# Mutating a minibinder against the DNA polymerase III chi subunit

The target is the DNA polymerase III chi subunit from Ectothiorhodospiraceae, possibly a single domain of it: MTRVAFYLLAARDEQARRLFACRLARKVSRMGHHVHIHTPDAGSTDEMDRLLWTFEDIAFLPHGTDVNDPDSPVTVHDQAAPADRCDVLINLAPEVPEYFGRFERVADLVGGDATARARGRERYRFFKERGYPLEHHEIDP

The starting design is a 94-residue minibinder: SEEKVREYLEKMKEFDEEFGERLIELFEKAAEKLPKEGREQFEEILAAKMGAVIKIIKEKGLDPDSPEAKELYRKLEEGVDLALKTMLKRAKKQ

In silico complex, binder last:
């Protein structure tokens, strides 16, 4: 059964949330797991792809937007999800992606602004009402 | 931008001429083989990473010929090569 973790960020700006997603993806990827990042739209996919290239000074995190490319331990897309490598899903969208149940773990990133928190409570209720194992973490900037 | 890339490539040549020439070859290969969007993204990545190396060398006061500086060059080249290969793969729409 999918395990769900909510990350409640104090930071209110979207770039801070994206940067946290990059760091989380790096951590999980270094543990040997595949990471898929779900974004709300094509523009957000492009922004995440660019940030994943540059968020670290010298180091590079291999990634791509072709969700089935075996050379991409981290994938990013607004619609597609990997067919086989469903270890960890990072959700950056306001809704729960329909394919979430294929993943062993879901990390849901909640921005610090009131609108983001309200949307996050709706996603939390969705998982809670369906009996998924839930935890949460408070993230200081 | 292209102007910042050229500035940083010159600085990288000043640090290590052979390494700087290899980066120029990668930059020229990107200009030859990538469509506009992929080329622009590659140039942005290249500039950001060269800028990071230049900043680290300056802030730590590293000798550009030191083993520590050479390790930075190696990491930079590996990552830039990965970025170029990725952009070439995307140009084939896979």
């Amino acid at each position: 059964m999918t395990r769900v973790a909510f990350y409640l960020l104090a930071a209110r700006d979207e770039q801070a949330r994206r940067l946290f997603a990059c760091r989380l993806a790096r951590k999980v990827s270094r543990m040997g797991h595949h990471v898929h990042i779900h974004t709300p739209d094509a523009g957000s996919t492009d922004e995440m792809d660019r940030l994943l290239w540059t968020f670290e000074d010298i180091a590079f995190l291999p990634h791509g937007t072709d969700v089935n490319d075996p050379d991409s331990p981290v994938t990013v897309h607004d619609q597609a999800a990997p067919a086989d490598r469903c270890d960890v899903l990072i959700n950056l969208a306001p809704e729960v992606p329909e394919y979430f149940g294929r993943f062993e773990r879901v990390a849901d990133l909640v921005g610090g602004d009131a609108t983001a928190r309200a949307r996050g409570r709706e996603r939390y209720r969705f998982f809670k009402e369906r009996g998924y194992p839930l935890e949460h973490h408070e993230i200081d900037p | 931008s292209e102007e910042k890339v050229r500035e940083y490539l010159e600085k990288m040549k000043e640090f290590d001429e052979e390494f700087g020439e290899r980066l120029i070859e990668l930059f020229e290969k990107a200009a030859e083989k990538l469509p506009k969007e992929g080329r622009e993204q590659f140039e942005e990545i290249l500039a950001a990473k060269m800028g990071a190396v230049i900043k680290i060398i300056k802030e730590k006061g590293l000798d550009p010929d030191s083993p520590e500086a050479k390790e930075l060059y190696r990491k930079l080249e590996e990552g830039v090569d990965l970025a170029l290969k990725t952009m070439l793969k995307r140009a084939k729409k896979q």

The site on the target runs from a helix bearing D46, D49, R50, W53 and T54 into loops that mix hydrophobic residues (I58, F60, P62) with acidic ones (E56, D57, D66, D69, D71). The binder faces it with helices 3 and 4. Below, target residues are always marked as such, and all others belong to the binder.

Every structure and every effect on binding described here comes from computation, with no experiment behind it. Each mutant is built on, and compared with, the best design so far, called the incumbent.

## L82M and K89S

On helix 4, L82 rests against target P62, and K89 forms salt bridges with target D69 and D71. Changing both gives a predicted loss. M82 shifts to target W53 and F60, while S89 finds no lasting partner. Removing a positive charge beside an acidic loop is a plausible cost, though the altered packing may contribute.

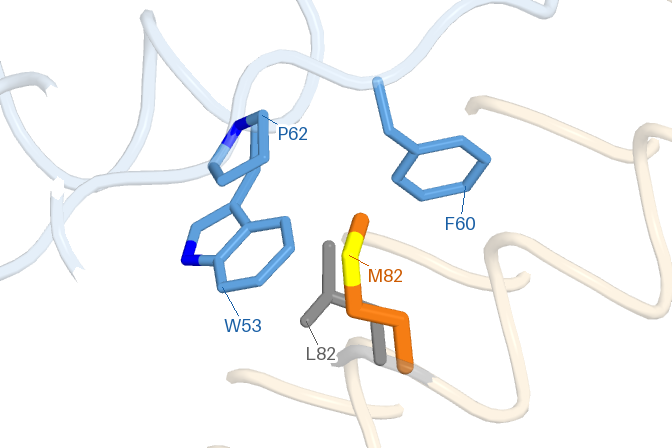
L82M beside target W53, F60 and P62, with the old side chain in gray, the new one in orange and target residues in blue. Each close-up shows one of several predicted models, with close polar atoms joined by dashes; the text follows the consensus of the predictions, so the two can differ.

## K49N and A52R

On helix 3, K49 hydrogen-bonds to the target backbone at W53, E56, D57 and A59 and lies against target F60. A52 touches target D57. The mutant ranks lower than the incumbent.

N49 still meets target F60 but bonds only to target W53. R52 reaches the backbone of target T54 and leans on target E56 and D57. Asparagine is probably too short to replace lysine, whose charged tip suits a cluster of backbone carbonyls.

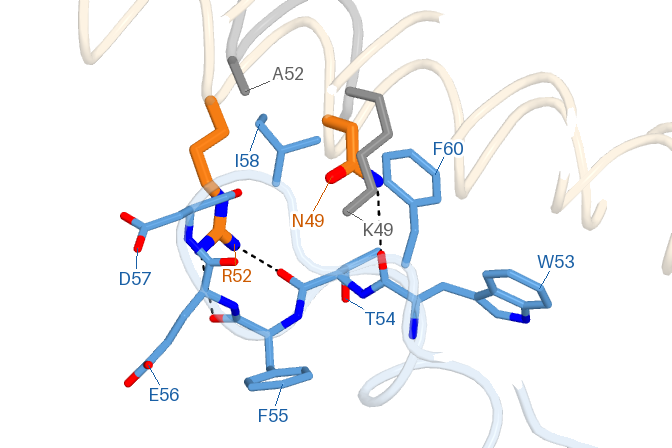
K49N and A52R with target W53 through I58 and F60.

## E44A and A52K

E44, on helix 3, pairs with target R50, and A52 sits against target D57. These mutations are expected to reduce affinity. A44 loses touch with the target, while K52 keeps the alanine's contact and bonds to the target backbone at T54 and E56. K49 also leaves target F60. The new hydrogen bonds apparently do not repay the lost salt bridge and packing.

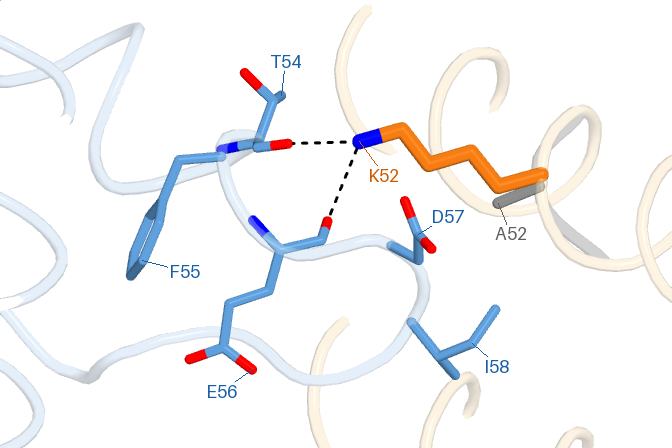
A52K next to target T54 through I58.

## V53I, L76M, V80L and R90K

V53, on helix 3, contacts target I58. On helix 4, L76 grazes target I58 and F60, V80 only just reaches target F60, and R90 pairs with target D49. The result is a predicted gain, and this mutant becomes the incumbent.

M76 now settles on target I58 and F60, L80 meets target F60, and K90 bridges target D46 and D49. I45 picks up target T54, although I53 loosens from target I58, and Q41, K75 and M87 lose contacts. Better coverage of the hydrophobic loop is a likely explanation, but no single mutation can be credited.

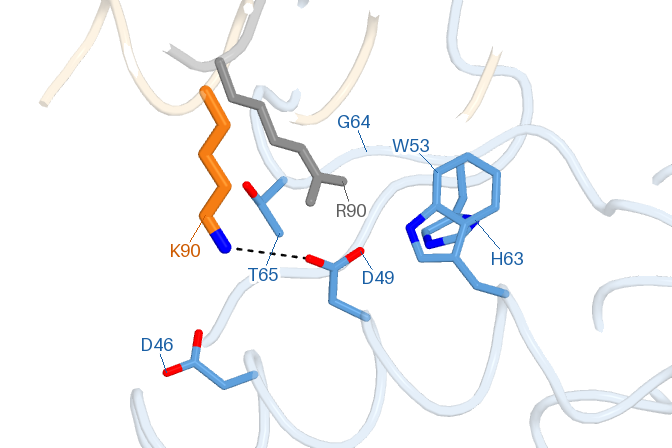
R90K among target D46, D49, W53 and T65.

## Q41E and K90Q

Q41, on helix 3, brushes target D49, R50 and W53, while K90 has its salt bridges to target D46 and D49. The mutant scores about level with the incumbent, which stays. E41 puts a negative charge near target D49, and Q90 hydrogen-bonds to the backbone and side chain of target T65. Those bonds may offset the poorer electrostatics, or charge may matter little at this edge.

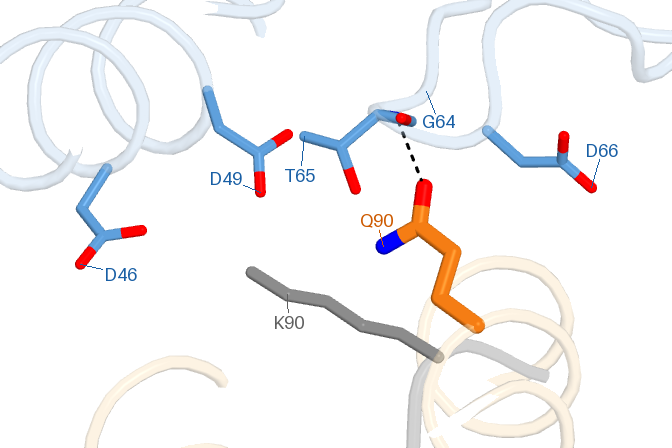
K90Q near target D46, D49, T65 and D66.

## Q41R, E44F, K49R and L82F

Q41 and E44 only skim the target helix. K49 bonds to the target backbone at W53, E56 and A59 and touches target F60, while L82 lies on target W53 and P62. This combination is predicted to diminish binding sharply.

Yet R41 pairs with target D46 and D49, F44 covers target R50 and T54, R49 bonds more widely to the backbone, and F82 adds target F60 and D71. Meanwhile, M76 loses target I58 and F60, and I45 loses target T54. The bulkier side chains may win their contacts by displacing more valuable packing.

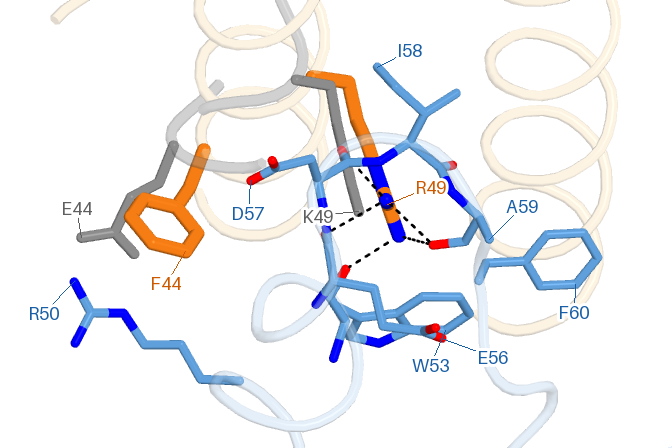
K49R and E44F with target R50, W53 and E56 through F60.

## L80F and K89R

L80 lies against target F60, and K89 pairs with target D69 and D71. The mutant scores above the incumbent and replaces it.

F80 stays on target F60, while R89 keeps the salt bridge to target D69 and rests on target D71. Q41 regains its hydrogen bond to target D49 and M87 returns to target W53, though I45 leaves target T54. Packing between aromatic rings may help, as may arginine's broad charged group, but their effects cannot be separated.

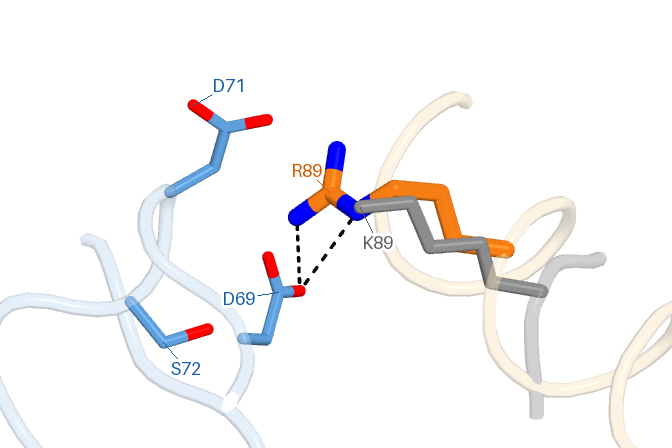
K89R beside target D69, D71 and S72.

## A52I and G79K

A52 touches target D57, and G79, on helix 4, is just within reach of target F60. The predicted loss is large. The mutant cannot be placed reliably on the target, so its contacts are unknown. Both mutations put much larger side chains close to the target loop, making crowding a reasonable guess.

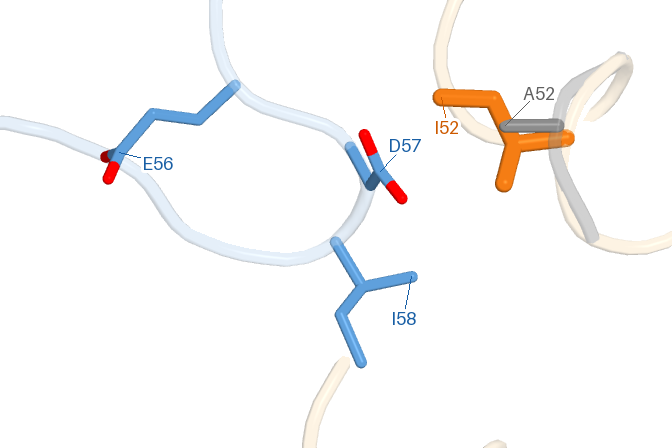
A52I with target E56, D57 and I58.

## K49L and M76K

K49 supplies hydrogen bonds to the target backbone, and M76 covers target I58 and F60. The mutant ranks far lower, and no dependable arrangement of the complex emerges. Chemistry suggests a problem with each mutation: leucine's side chain cannot donate hydrogen bonds, and lysine brings a charge to a hydrophobic patch.

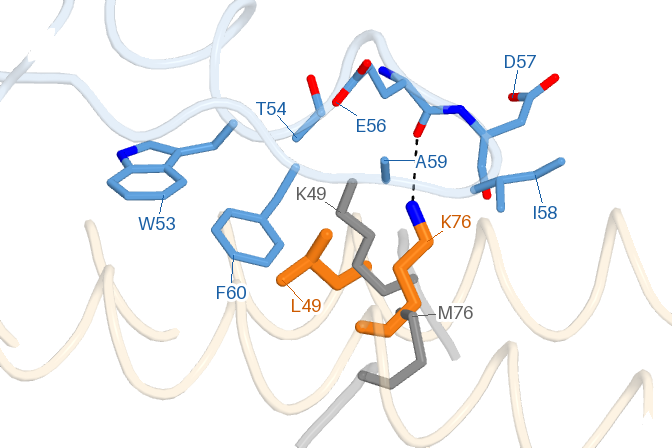
K49L and M76K with target W53, T54 and E56 through F60.

## Q41M, K49Q, A52L and L82E

Q41 hydrogen-bonds to target D49, K49 holds the target backbone, A52 meets target D57, and L82 meets target P62. Together the mutations are expected to reduce affinity greatly. The binder's position becomes uncertain. Losing the lysine's charge and placing a carboxylate at a nonpolar contact are both plausible causes.

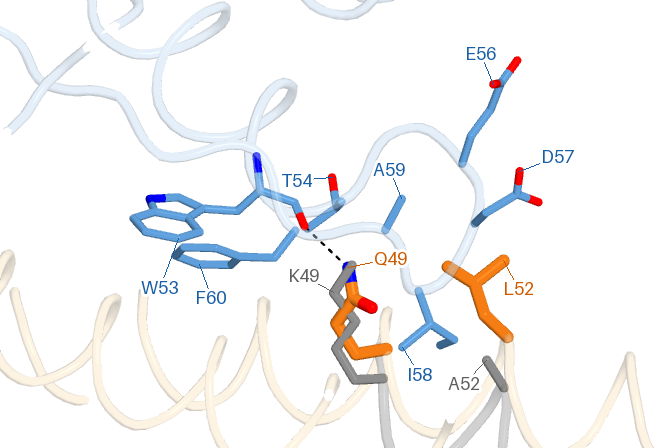
K49Q and A52L near target W53, T54 and E56 through F60.

## K49R and A52Q

K49 engages the target backbone and target F60, with A52 nearby on target D57. This pair scores far below the incumbent and yields no trustworthy model of the complex. Arginine preserves the positive charge, so charge alone may be insufficient at position 49, although glutamine at 52 could also be responsible.

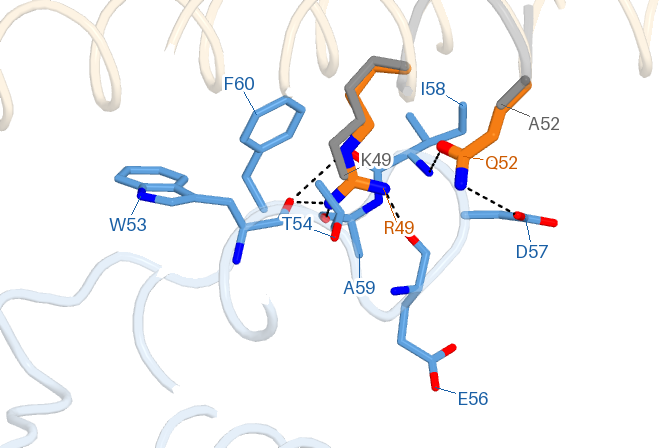
K49R and A52Q alongside target W53, D57, A59 and F60.

## Q41E, L72I, M76L and L82A

Q41 bonds to target D49. Along helix 4, L72 touches target I58, M76 spans target I58 and F60, and L82 sits on target P62. A large predicted loss follows.

I72 keeps its partner, but L76 has no stable contact, A82 merely grazes target W53, and F80 comes off target F60. E41 again sits near a like charge. Since Q41E appeared earlier in a mutant with little net change, thinner hydrophobic packing seems the likelier cause.

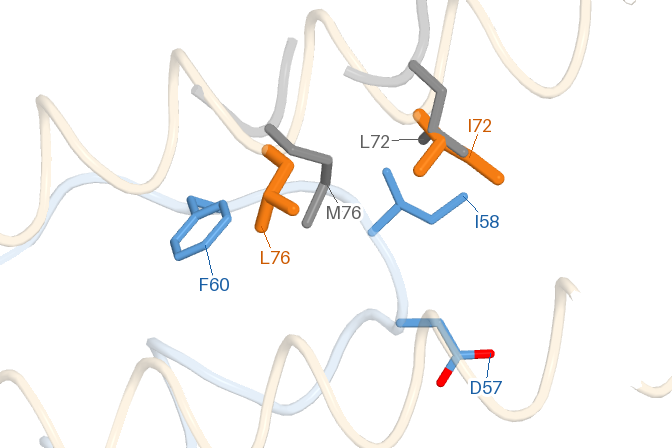
M76L and L72I with target D57, I58 and F60.

## A52F, L82Y, T86R and K90R

A52 contacts target D57, L82 target P62, and T86, on helix 4, target W53. K90 now only brushes target D49 and T65. The mutant is predicted to diminish binding substantially.

F52 extends to target I58, and Y82 and R86 bond to the backbone of target H63. R86 also reaches target D69 and S72, while R90 pairs with target D49. Packing is lost between R89 and target D71 and between K93 and target D66, but the contacts do not readily explain so large a drop.

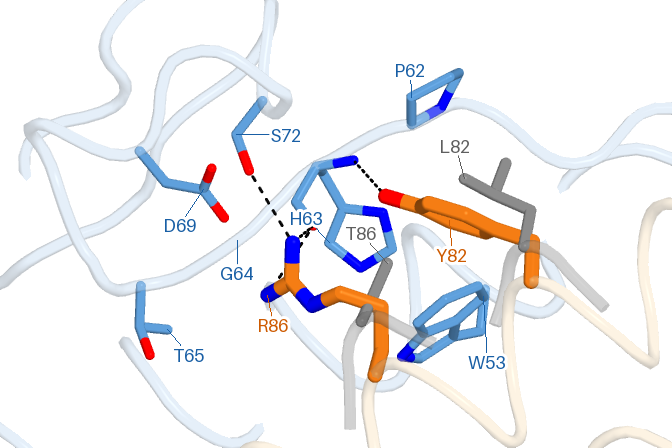
T86R and L82Y among target W53, P62, H63, D69 and S72.

## K49I and A52V

K49 donates hydrogen bonds to the target backbone, beside the contact between A52 and target D57. With both replaced, the design ranks far lower and has no reliable docking position. Isoleucine cannot make those bonds, and both new residues are beta-branched, a shape that helices accommodate less readily than alanine. Either factor could contribute.

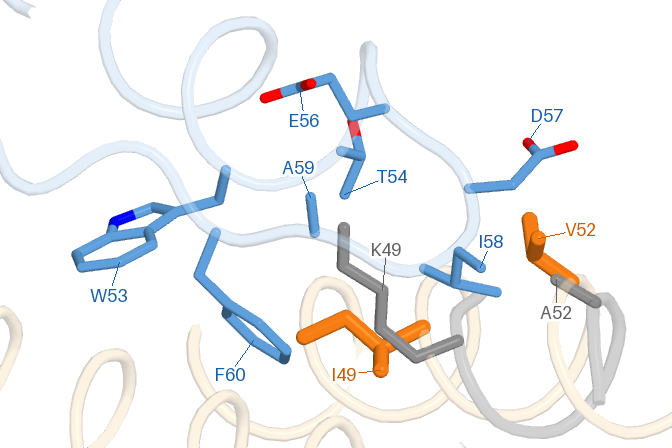
K49I and A52V, laid onto the incumbent's pose, with target W53, T54 and E56 through F60.

## A52G and F80A

A52 rests on target D57, and F80 on target F60. Trimming both is expected to reduce affinity markedly. G52 and A80 scarcely reach the target, and M76 loses target I58, among other shifts. A new salt bridge from K55 to target D57 does not compensate. Removing the ring probably leaves a gap, and glycine may also destabilize helix 3.

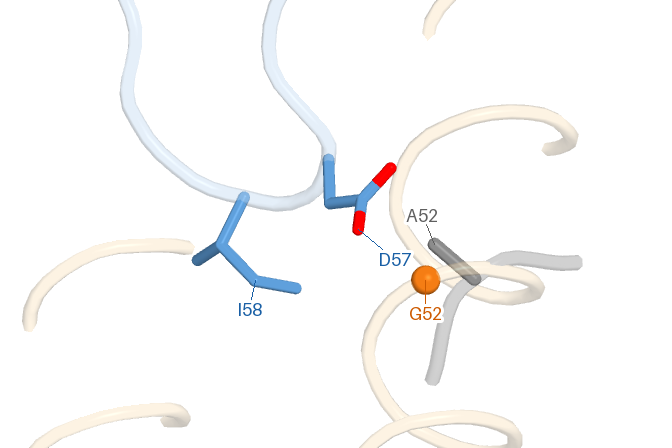
A52G beside target D57 and I58.

## I45R, K49Q, K90Q and K93I

On helix 3, I45 lies against target W53 and K49 bonds to the target backbone. On helix 4, K90 skims target D49 and T65, and K93 forms a salt bridge with target D66. The mutant scores far below the incumbent, with its placement unresolved. It removes a hydrophobic side chain and several lysines at once, so the cost may be shared.

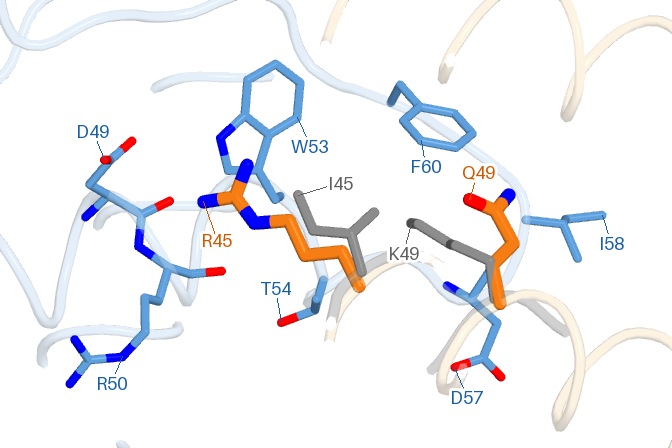
K49Q and I45R, superimposed on the incumbent's pose, with target R50, W53, D57 and F60.

## F80V and L82A

F80 contacts target F60, and L82 contacts target P62. Shortening them brings a large predicted loss. V80 makes no lasting contact, and although A82 moves against target F60, both K49 and M76 lose that ring, while L72 loses target I58. The smaller side chains appear to disturb packing well beyond their own positions.

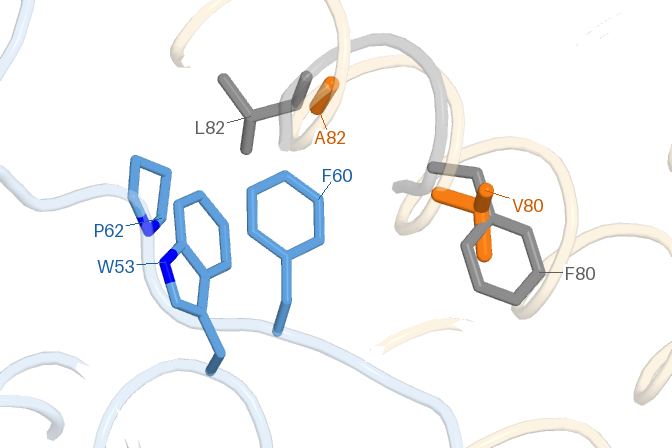
L82A and F80V with target W53, F60 and P62.

## I45F and L82W

I45 sits on target W53, and L82 on target P62. The aromatic replacements are predicted to diminish binding severely, and the complex cannot be modelled with confidence. The rings may be too large for spaces that suit isoleucine and leucine, though there are no reliable contacts to confirm this.

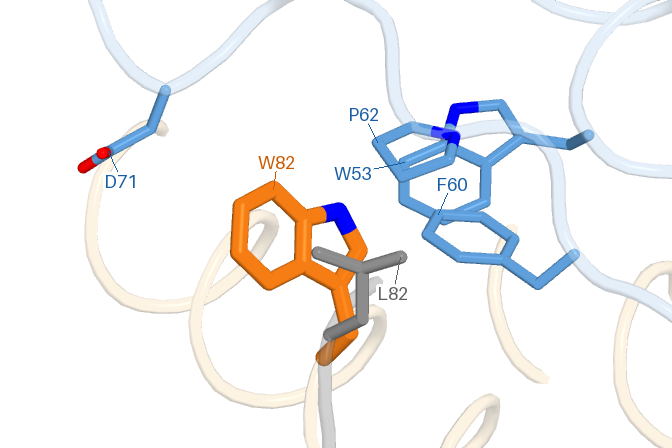
L82W near target W53, F60, P62 and D71.

## The design with V53I, L76M, V80F, K89R and R90K

The best design overall is the incumbent established by L80F and K89R, which also carries V53I, L76M and R90K. It ranks far higher than the start, and its interface is predicted with confidence.

Its sequence is: SEEKVREYLEKMKEFDEEFGERLIELFEKAAEKLPKEGREQFEEILAAKMGAIIKIIKEKGLDPDSPEAKELYRKMEEGFDLALKTMLRKAKKQ

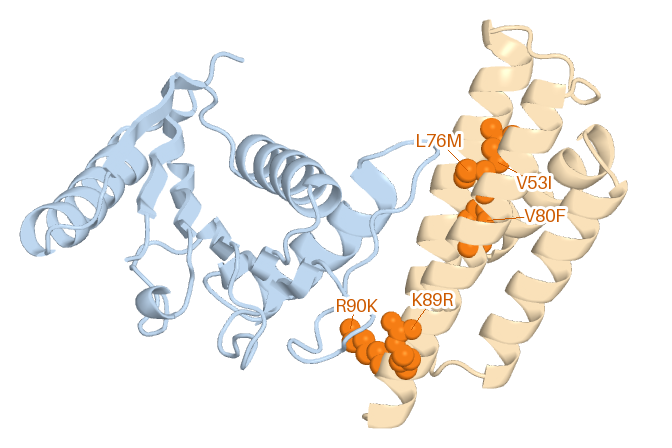
The whole final complex, with the target in pale blue, the binder in pale orange and side chains that differ from the start as orange spheres.

## What this target wants from a binder

The predictions favor a closely fitted hydrophobic core. I45, A83, T86 and M87 surround target W53, while I56, L72 and M76 cover target I58, and M76 and F80 meet target F60. Methionine at 76 and a large nonpolar residue at 80 accompany the predicted gains. Leucine suits position 82, against target P62, as mutants with smaller, larger or charged replacements all rank lower.

On helix 3, the predictions favor lysine at 49 to hydrogen-bond to the target backbone, and alanine at 52 against target D57. At the rim, they favor positive side chains facing the acidic loop, with R89 near target D69 and D71 and K93 near target D66. Positions 41 and 90 look more tolerant. Because the mutations always come in combination, each preference is an inference.

The predictions argue against replacing K49 or A52, thinning the packing around target F60, putting charge into the hydrophobic core, and adding bulk merely to collect more contacts.